The target is an OmpA family protein from Spirosoma, or possibly one domain of it: MLIAPKGEPTQLKSIRFAQSKPELLPESQAELDQLLAFMNGNPKAEIELAGHTDNQGNFEENVQLSRLRVEAVKEYLVRNGIAASRVTAKGYGPSRPIASNNHEETRRLNRRVEFTVTKE

The starting design is an 89-residue minibinder: SKNKVREIKKLFKKFVKENNIPEDDVRQIRGAVNLIIRKLEKADDDDDDDEEEVEEDIEFYLEILKDFLKHIGLNPDEFIRKIRKIIRR

Backbone model:
């Protein structure tokens, strides 16, 4: 069950991608369907999907990878009937960490996808 | 926009020198600046007539640059202002 207060990012903790690629893995399906149900149950809602990486590798490539990843999530929603105008997909790469990038234990928390309700 | 790219690169080099930025951070900042530069170069080459979308993308990349500079403890305001000034000419 997704509970998403307007303006506050909500993590999609079970959405997974192939390593270094934008392709969604099958274990993402349940949470993708929960997001779809949220959008269908809140028909006036518009969201921003935000992709984030840790700081490993090239900054520009990470911004593009994170964008392509959340675009894959948007494409799933659109393919399943959500109007494209209701979903904005943005890749932030490593620019907005929520934990230290100095140790793998905390760095992995920065590798995340969020959505924020921007209109309701 | 060829002149704009050259000016942004010069501004970046000056910013790095003036702030004594460590090389690991320089590489990351360069990546963020390159997002802006590549968008300017692509707009020139493709004759894209969606100027509003190009401007929105550039503003997004400026916010990414700003957020990252703040994260690493640098004041972004002057650098961002000068980049905007170059882009808007």

The site on the target spans helical residues F59, E60, V63, Q64 and R67, strand residues K90 and G91, and loop residues Y92 and P94 to P97. The binder faces it with its second helix (including positions 28 to 38) and its third (including 60 to 71). All structures and binding effects here are model predictions, and experiments might show otherwise. Each round modifies the baseline, the best design so far, which is initially the starting design.

Round 1 changes F to E at position 60 and Y to L at 61. Binder F60 rests against target K90, G91 and Y92, while Y61 grazes target V63 and Q64. Predicted binding worsens sharply, and the model cannot place the variant reliably. Trading a ring for a carboxylate may spoil the fit against the strand, though either substitution could be responsible.

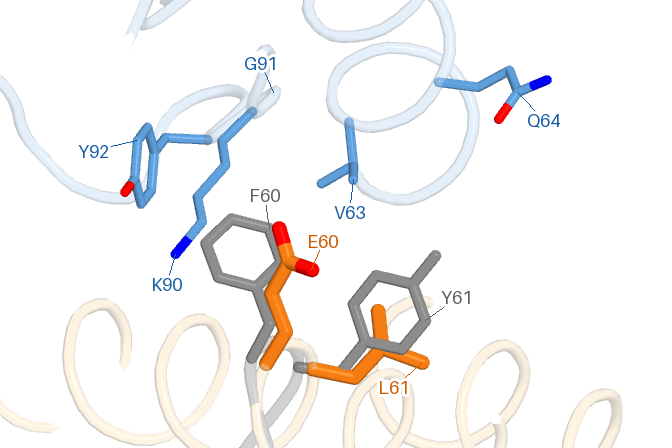
F to E at 60 and Y to L at 61 near target K90, G91, Y92, V63 and Q64, with old side chains gray, new ones orange and target residues blue. Dashes in these pictures mark polar contacts in a single prediction; the text goes by what most predictions agree on, which may be fewer bonds.

Round 2 changes A to V at position 32, which touches target F59, and L to G at 35, which touches target E60 and V63. Modelled engagement falls steeply, leaving no dependable pose. Glycine removes a packing side chain and tends to destabilize helices, and valine may crowd target F59.

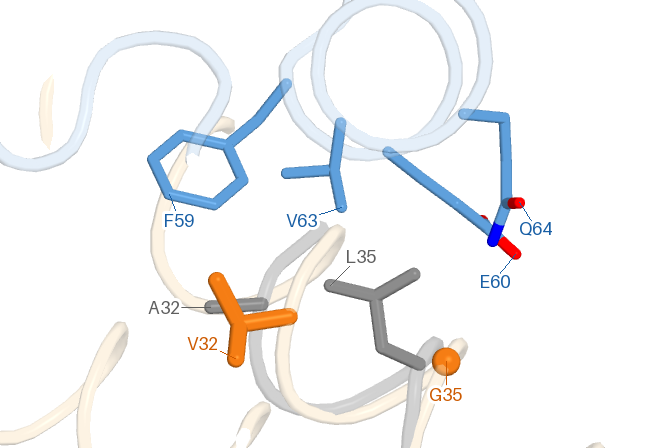
L to G at 35 and A to V at 32, overlaid on the baseline pose, near target F59, E60, V63 and Q64.

Round 3 changes F to G at position 60, facing the target strand, and F to K at 68, facing target F59 and S95. The interface is predicted to bind far worse, and its geometry is uncertain. Losing both rings probably strips away much of the nonpolar contact surface.

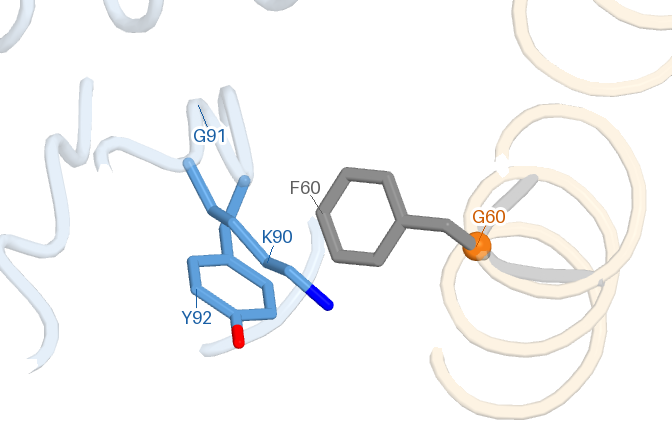
F to G at 60, overlaid on the baseline pose, near target K90, G91 and Y92.

Round 4 changes R to Y at position 38, D to L at 67 and H to R at 71. Binder R38 and D67 form salt bridges with target E60 and R96, respectively, and H71 touches target P97. Much predicted affinity is lost, and no clear pose emerges. Neither tyrosine nor leucine can keep a salt bridge, and the new arginine may be repelled by target R96.

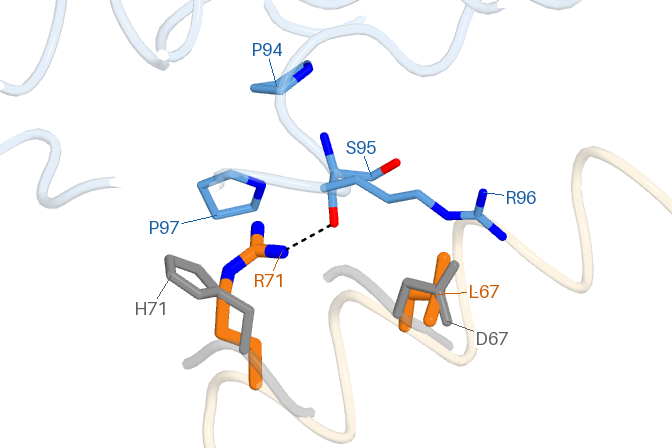
H to R at 71 and D to L at 67 near target P94 to P97.

Round 5 installs Y in place of Q at position 28, R at 38 and I at 64. Binder Q28 touches target F59 and hydrogen-bonds to the target's N55 backbone, R38 pairs with target E60, and I64 lies against target F59, V63 and Y92. The model indicates greatly diminished binding, with no settled placement. The tyrosines may simply be too bulky here.

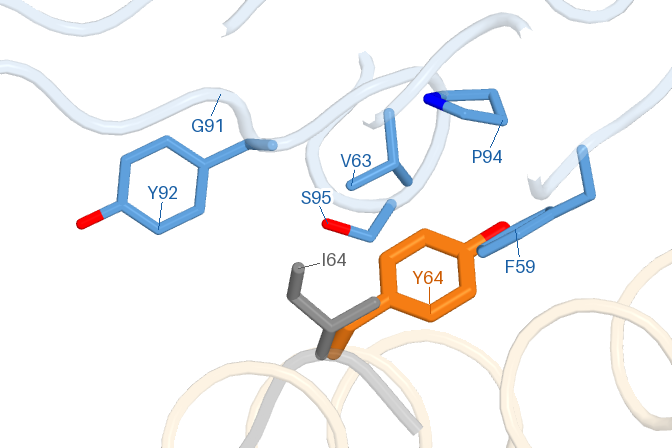
I to Y at 64, overlaid on the baseline pose, near target F59, V63 and Y92.

Round 6 changes N to H at position 34, L to K at 35 and F to W at 60. The original residues respectively brush target E60, lie on target E60 and V63, and cover the strand. Computed binding deteriorates badly, and the pose is unresolved. Lysine brings charge beside nonpolar target V63, and tryptophan may overfill its space.

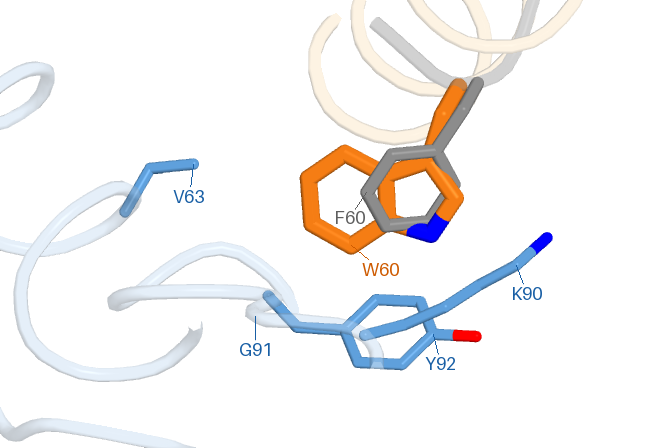
F to W at 60, overlaid on the baseline pose, near target V63, K90, G91 and Y92.

Round 7 changes A to T at position 32, Y to K at 61 and D to M at 67. Binder A32 meets target F59, Y61 skims the target helix, and D67 touches target S95 and pairs with R96. Predicted engagement weakens greatly, without a trustworthy pose. Methionine's inability to form that salt bridge is one possible cause.

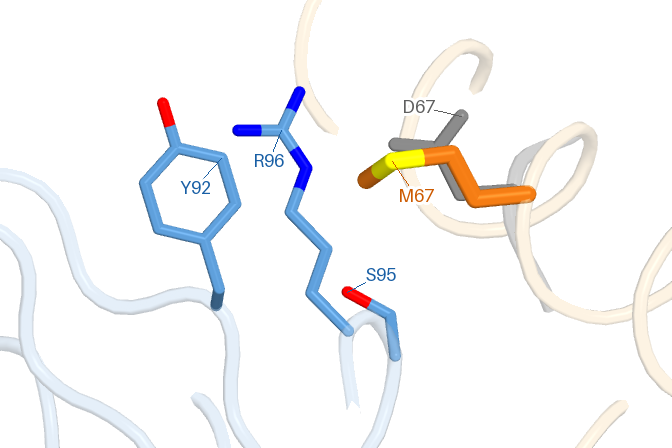
D to M at 67, overlaid on the baseline pose, near target Y92, S95 and R96.

Round 8 changes R to N at position 38, the partner of target E60, and I to N at 64, beside target F59, V63 and Y92. The modelled interface binds much worse. Binder N38 hydrogen-bonds to target E60, N64 touches only target S95, and Q28 gains a hydrogen bond to the target's G57 backbone. These polar contacts apparently cannot replace a salt bridge and hydrophobic packing.

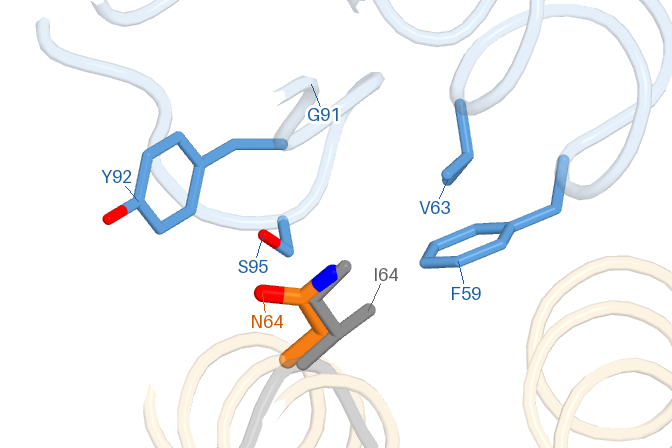
I to N at 64 near target F59, V63, Y92 and S95.

Round 9 changes L to I at position 35, Y to F at 61 and D to E at 67. Binder L35 and Y61 face the target helix, and D67 pairs with target R96. Predicted affinity drops heavily, and no reliable pose remains. There are no contacts to explain this, but even conservative substitutions alter branching, reach or hydrogen bonding.

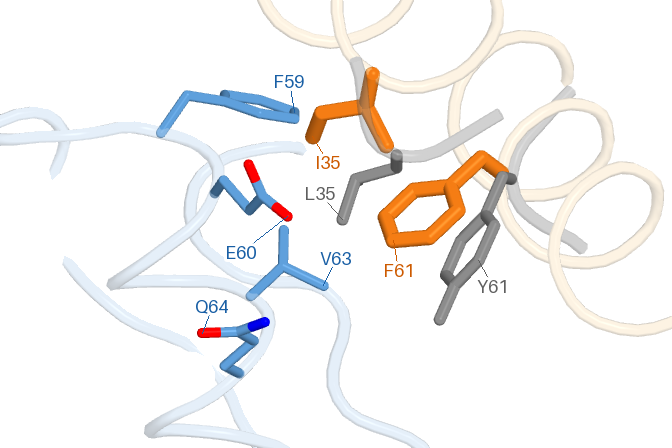
L to I at 35 and Y to F at 61 near target F59, E60, V63 and Q64.

Round 10 changes V to A at position 26, which has no lasting target contact, and Q to N at 28, which touches target F59 and the N55 backbone. According to the model, binding improves. Binder N28 keeps the F59 contact but loses the hydrogen bond, while binder E63 gains a salt bridge to target R96. A small shift in docking may explain this, though neither substitution can be credited alone. Both enter the baseline.

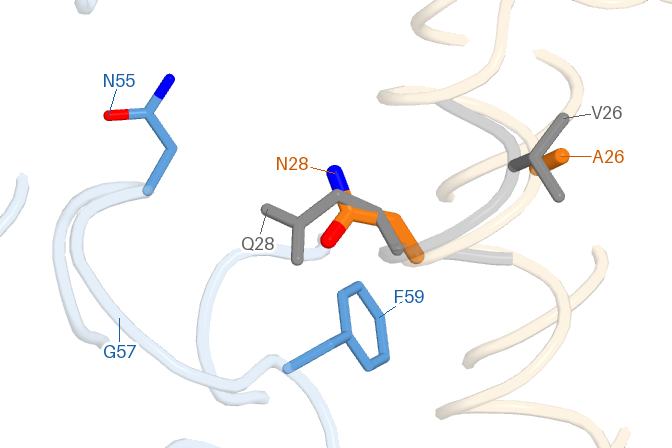
Q to N at 28 and V to A at 26, with target N55, G57 and F59.

Round 11 changes A to S at position 32, R to W at 38 and F to N at 68. Binder A32 and F68 both touch target F59, and R38 pairs with target E60. Predicted binding suffers severely, and placement is uncertain. Surrounding F59 with more polar groups while removing a salt bridge is a plausible cause.

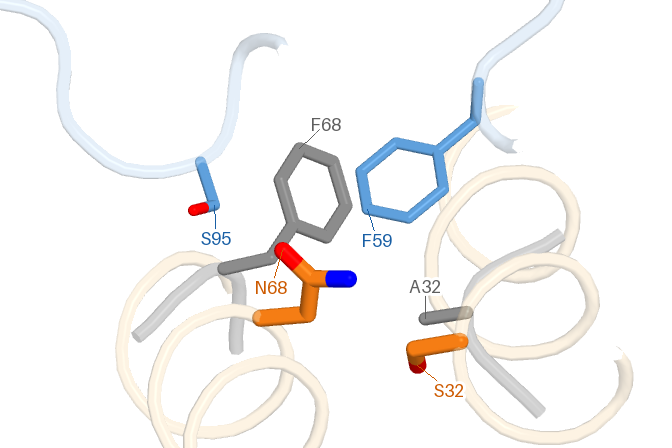
F to N at 68 and A to S at 32 near target F59 and S95.

Round 12 changes F to H at position 60, I to V at 64 and H to S at 71. The original residues contact, in turn, target K90 to Y92, target F59, V63 and Y92, and target P97. Modelled engagement strengthens. Binder H60 lies against target K90 and Y92 and hydrogen-bonds to the G91 backbone. Binder V64 retains target F59 and Y92, and S71 retains P97. Elsewhere, binder Y61 gains a hydrogen bond to target Q64, and F68 regains target S95. Histidine seems suited to an exposed strand because it offers both a flat ring and polar atoms, but its contribution is not isolated. All three substitutions join the baseline.

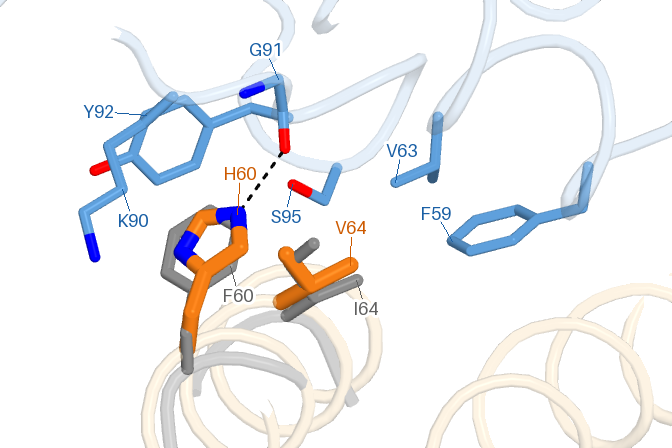
I to V at 64 and F to H at 60 near target F59, V63, K90, G91 and Y92.

Round 13 changes A to V at position 32, L to V at 35 and D to E at 67. Binder A32 touches target F59, L35 now spans target E60, V63 and Q64, and D67 pairs with target R96. The interface is computed to bind worse. Binder V32 and E67 preserve their contacts, but V35 reaches only target E60. Binder V64 picks up target V63, while the R38 salt bridge and Y61 hydrogen bond disappear. The shorter side chain at 35 may disturb how the helices meet.

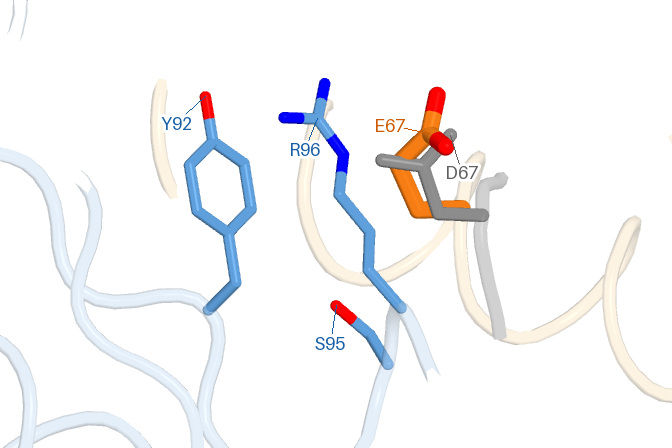
D to E at 67 near target Y92, S95 and R96.

Round 14 changes N to S at position 34, R to L at 38 and F to V at 68. Binder N34 grazes target E60, R38 pairs with it, and F68 touches target F59 and S95. Predicted affinity declines. Binder S34 settles against target E60 and D57 pairs with target R67, but L38 loses contact, V68 misses target S95, and S71 leaves target P97. The gains probably cannot offset the lost charge pair and loop packing.

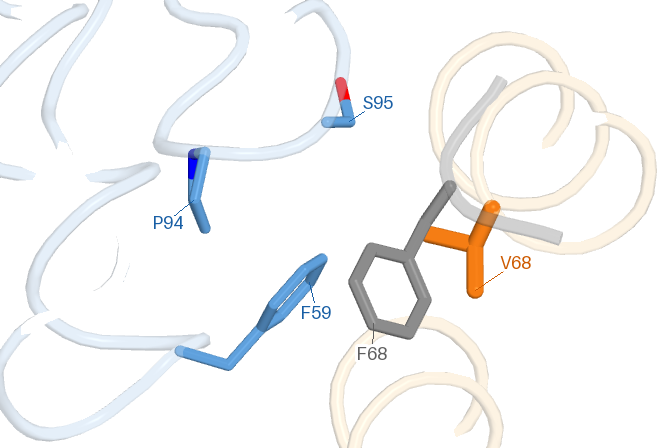
F to V at 68 near target F59, P94 and S95.

Round 15 changes N to L at position 28, R to K at 38 and H to W at 60. These positions contact target F59, E60 and the strand, respectively. The model points to far weaker binding. Binder L28 still touches F59, L35 now does too, and K38 keeps the salt bridge. Binder W60 touches target V63, K90 and G91 without the backbone hydrogen bond, and both it and V64 lose target Y92. As in round 6, the larger ring may fit poorly.

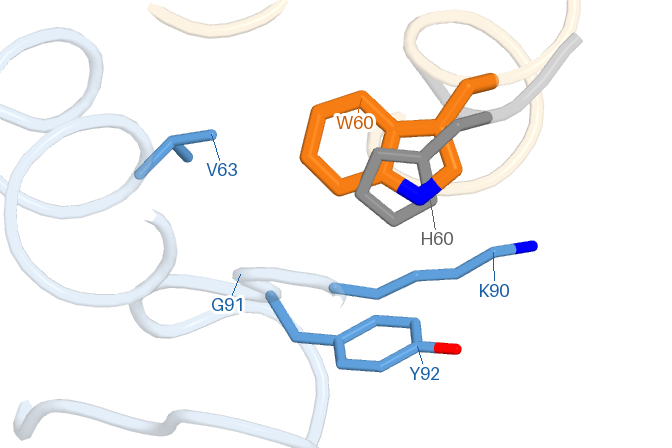
H to W at 60 near target V63, K90, G91 and Y92.

Round 16 changes F to Y at position 68, against target F59 and S95, and I to V at 83, away from the interface in the fourth helix. Predicted binding holds roughly level, so the baseline stays. Binder Y68 keeps the same partners, although R38 loses its packing against target E60. The retained ring probably preserves the fit.

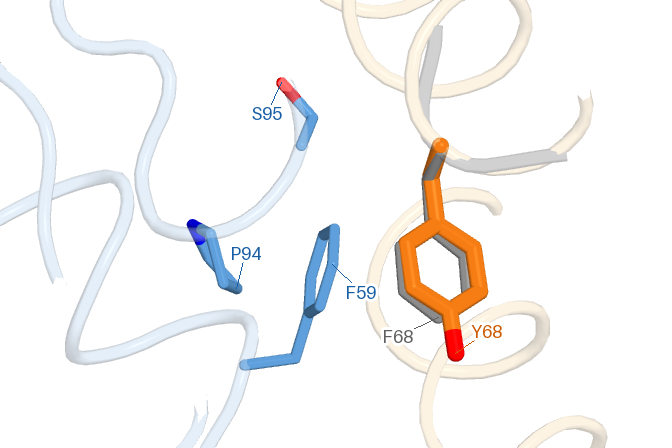
F to Y at 68 near target F59, P94 and S95.

Round 17 again changes F to Y at position 68, beside target F59 and S95, now with R to Y at 88, which has no stable target contact. Modelled engagement is essentially unchanged, and neither substitution is kept. Binder Y68 again touches both partners while Y88 stays clear, supporting the inference that the added hydroxyl at 68 is tolerated.

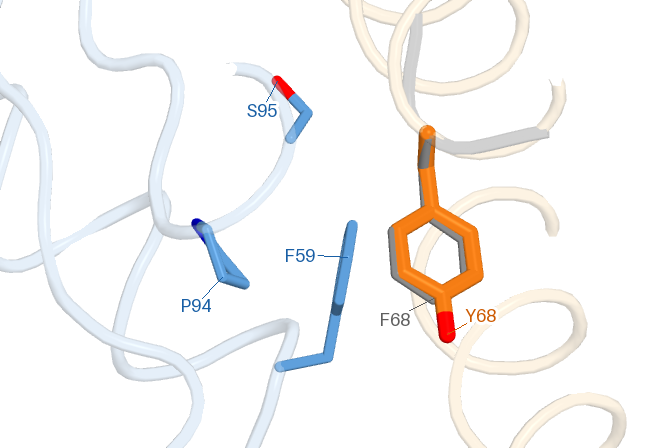
F to Y at 68, with target F59, P94 and S95.

Round 18 changes N to L at position 28 and A to Y at 32, both against target F59, and R to H at 38, the partner of target E60. The predicted interface is far weaker and has no definite pose. Tyrosine probably cannot fit where alanine does, and mostly neutral histidine is a poor replacement for arginine.

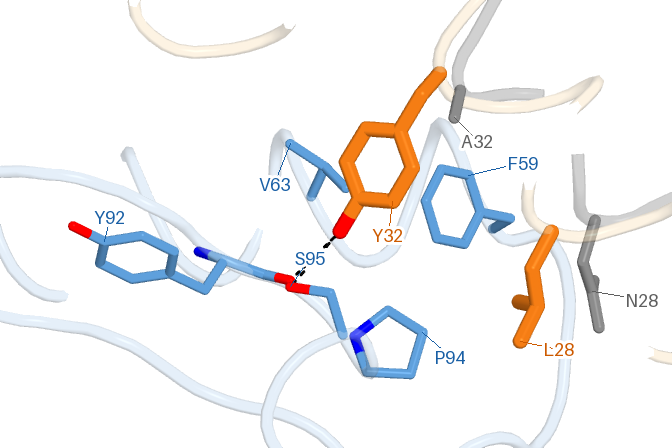
A to Y at 32 and N to L at 28 near target F59, V63 and Y92.

Round 19 changes K to A at position 39 and D to A at 44, second-helix residues without persistent target contacts. Computed affinity is about the same, and the baseline stands. The alanines also stay off the target, suggesting that these charges contribute little.

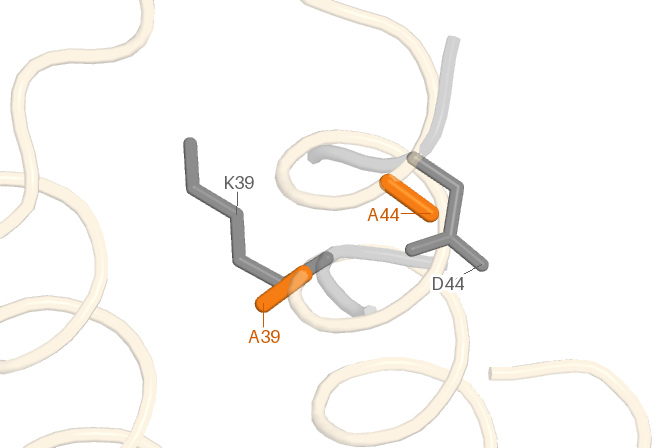
K to A at 39 and D to A at 44, with no target residue close enough to draw.

The best design is the one from round 12, carrying A26, N28, H60, V64 and S71. It is predicted to bind far better than the starting design, with a confidently modelled interface: SKNKVREIKKLFKKFVKENNIPEDDARNIRGAVNLIIRKLEKADDDDDDDEEEVEEDIEHYLEVLKDFLKSIGLNPDEFIRKIRKIIRR

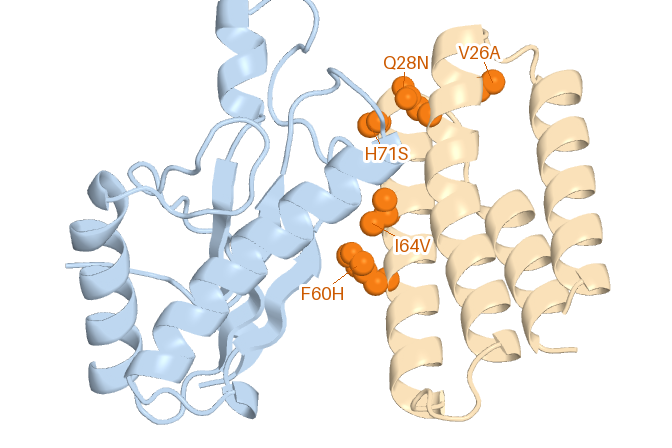
The final complex, with the target pale blue, the binder pale orange and side chains that differ from the start as orange spheres.

The predictions favor a binder that encloses target F59 with compact N28, small A32, aliphatic V64 and an aromatic ring, F or Y, at 68. They favor leucine at 35 across the target helix, histidine at 60 against the strand backbone, tyrosine at 61 for a hydrogen bond to target Q64, and serine at 71 beside target P97. Complementary charges flank this core, with binder R38 meeting target E60, and binder E63 and D67 meeting target R96.

They disfavor bulky side chains at 28, 32 and 64, tryptophan or loss of the ring at 60, polar replacements at 64 and 68, shortening at 35, and removal of charge at 38 or 67. Because every substitution is tested in combination, these preferences are firmer as a pattern than at any single position.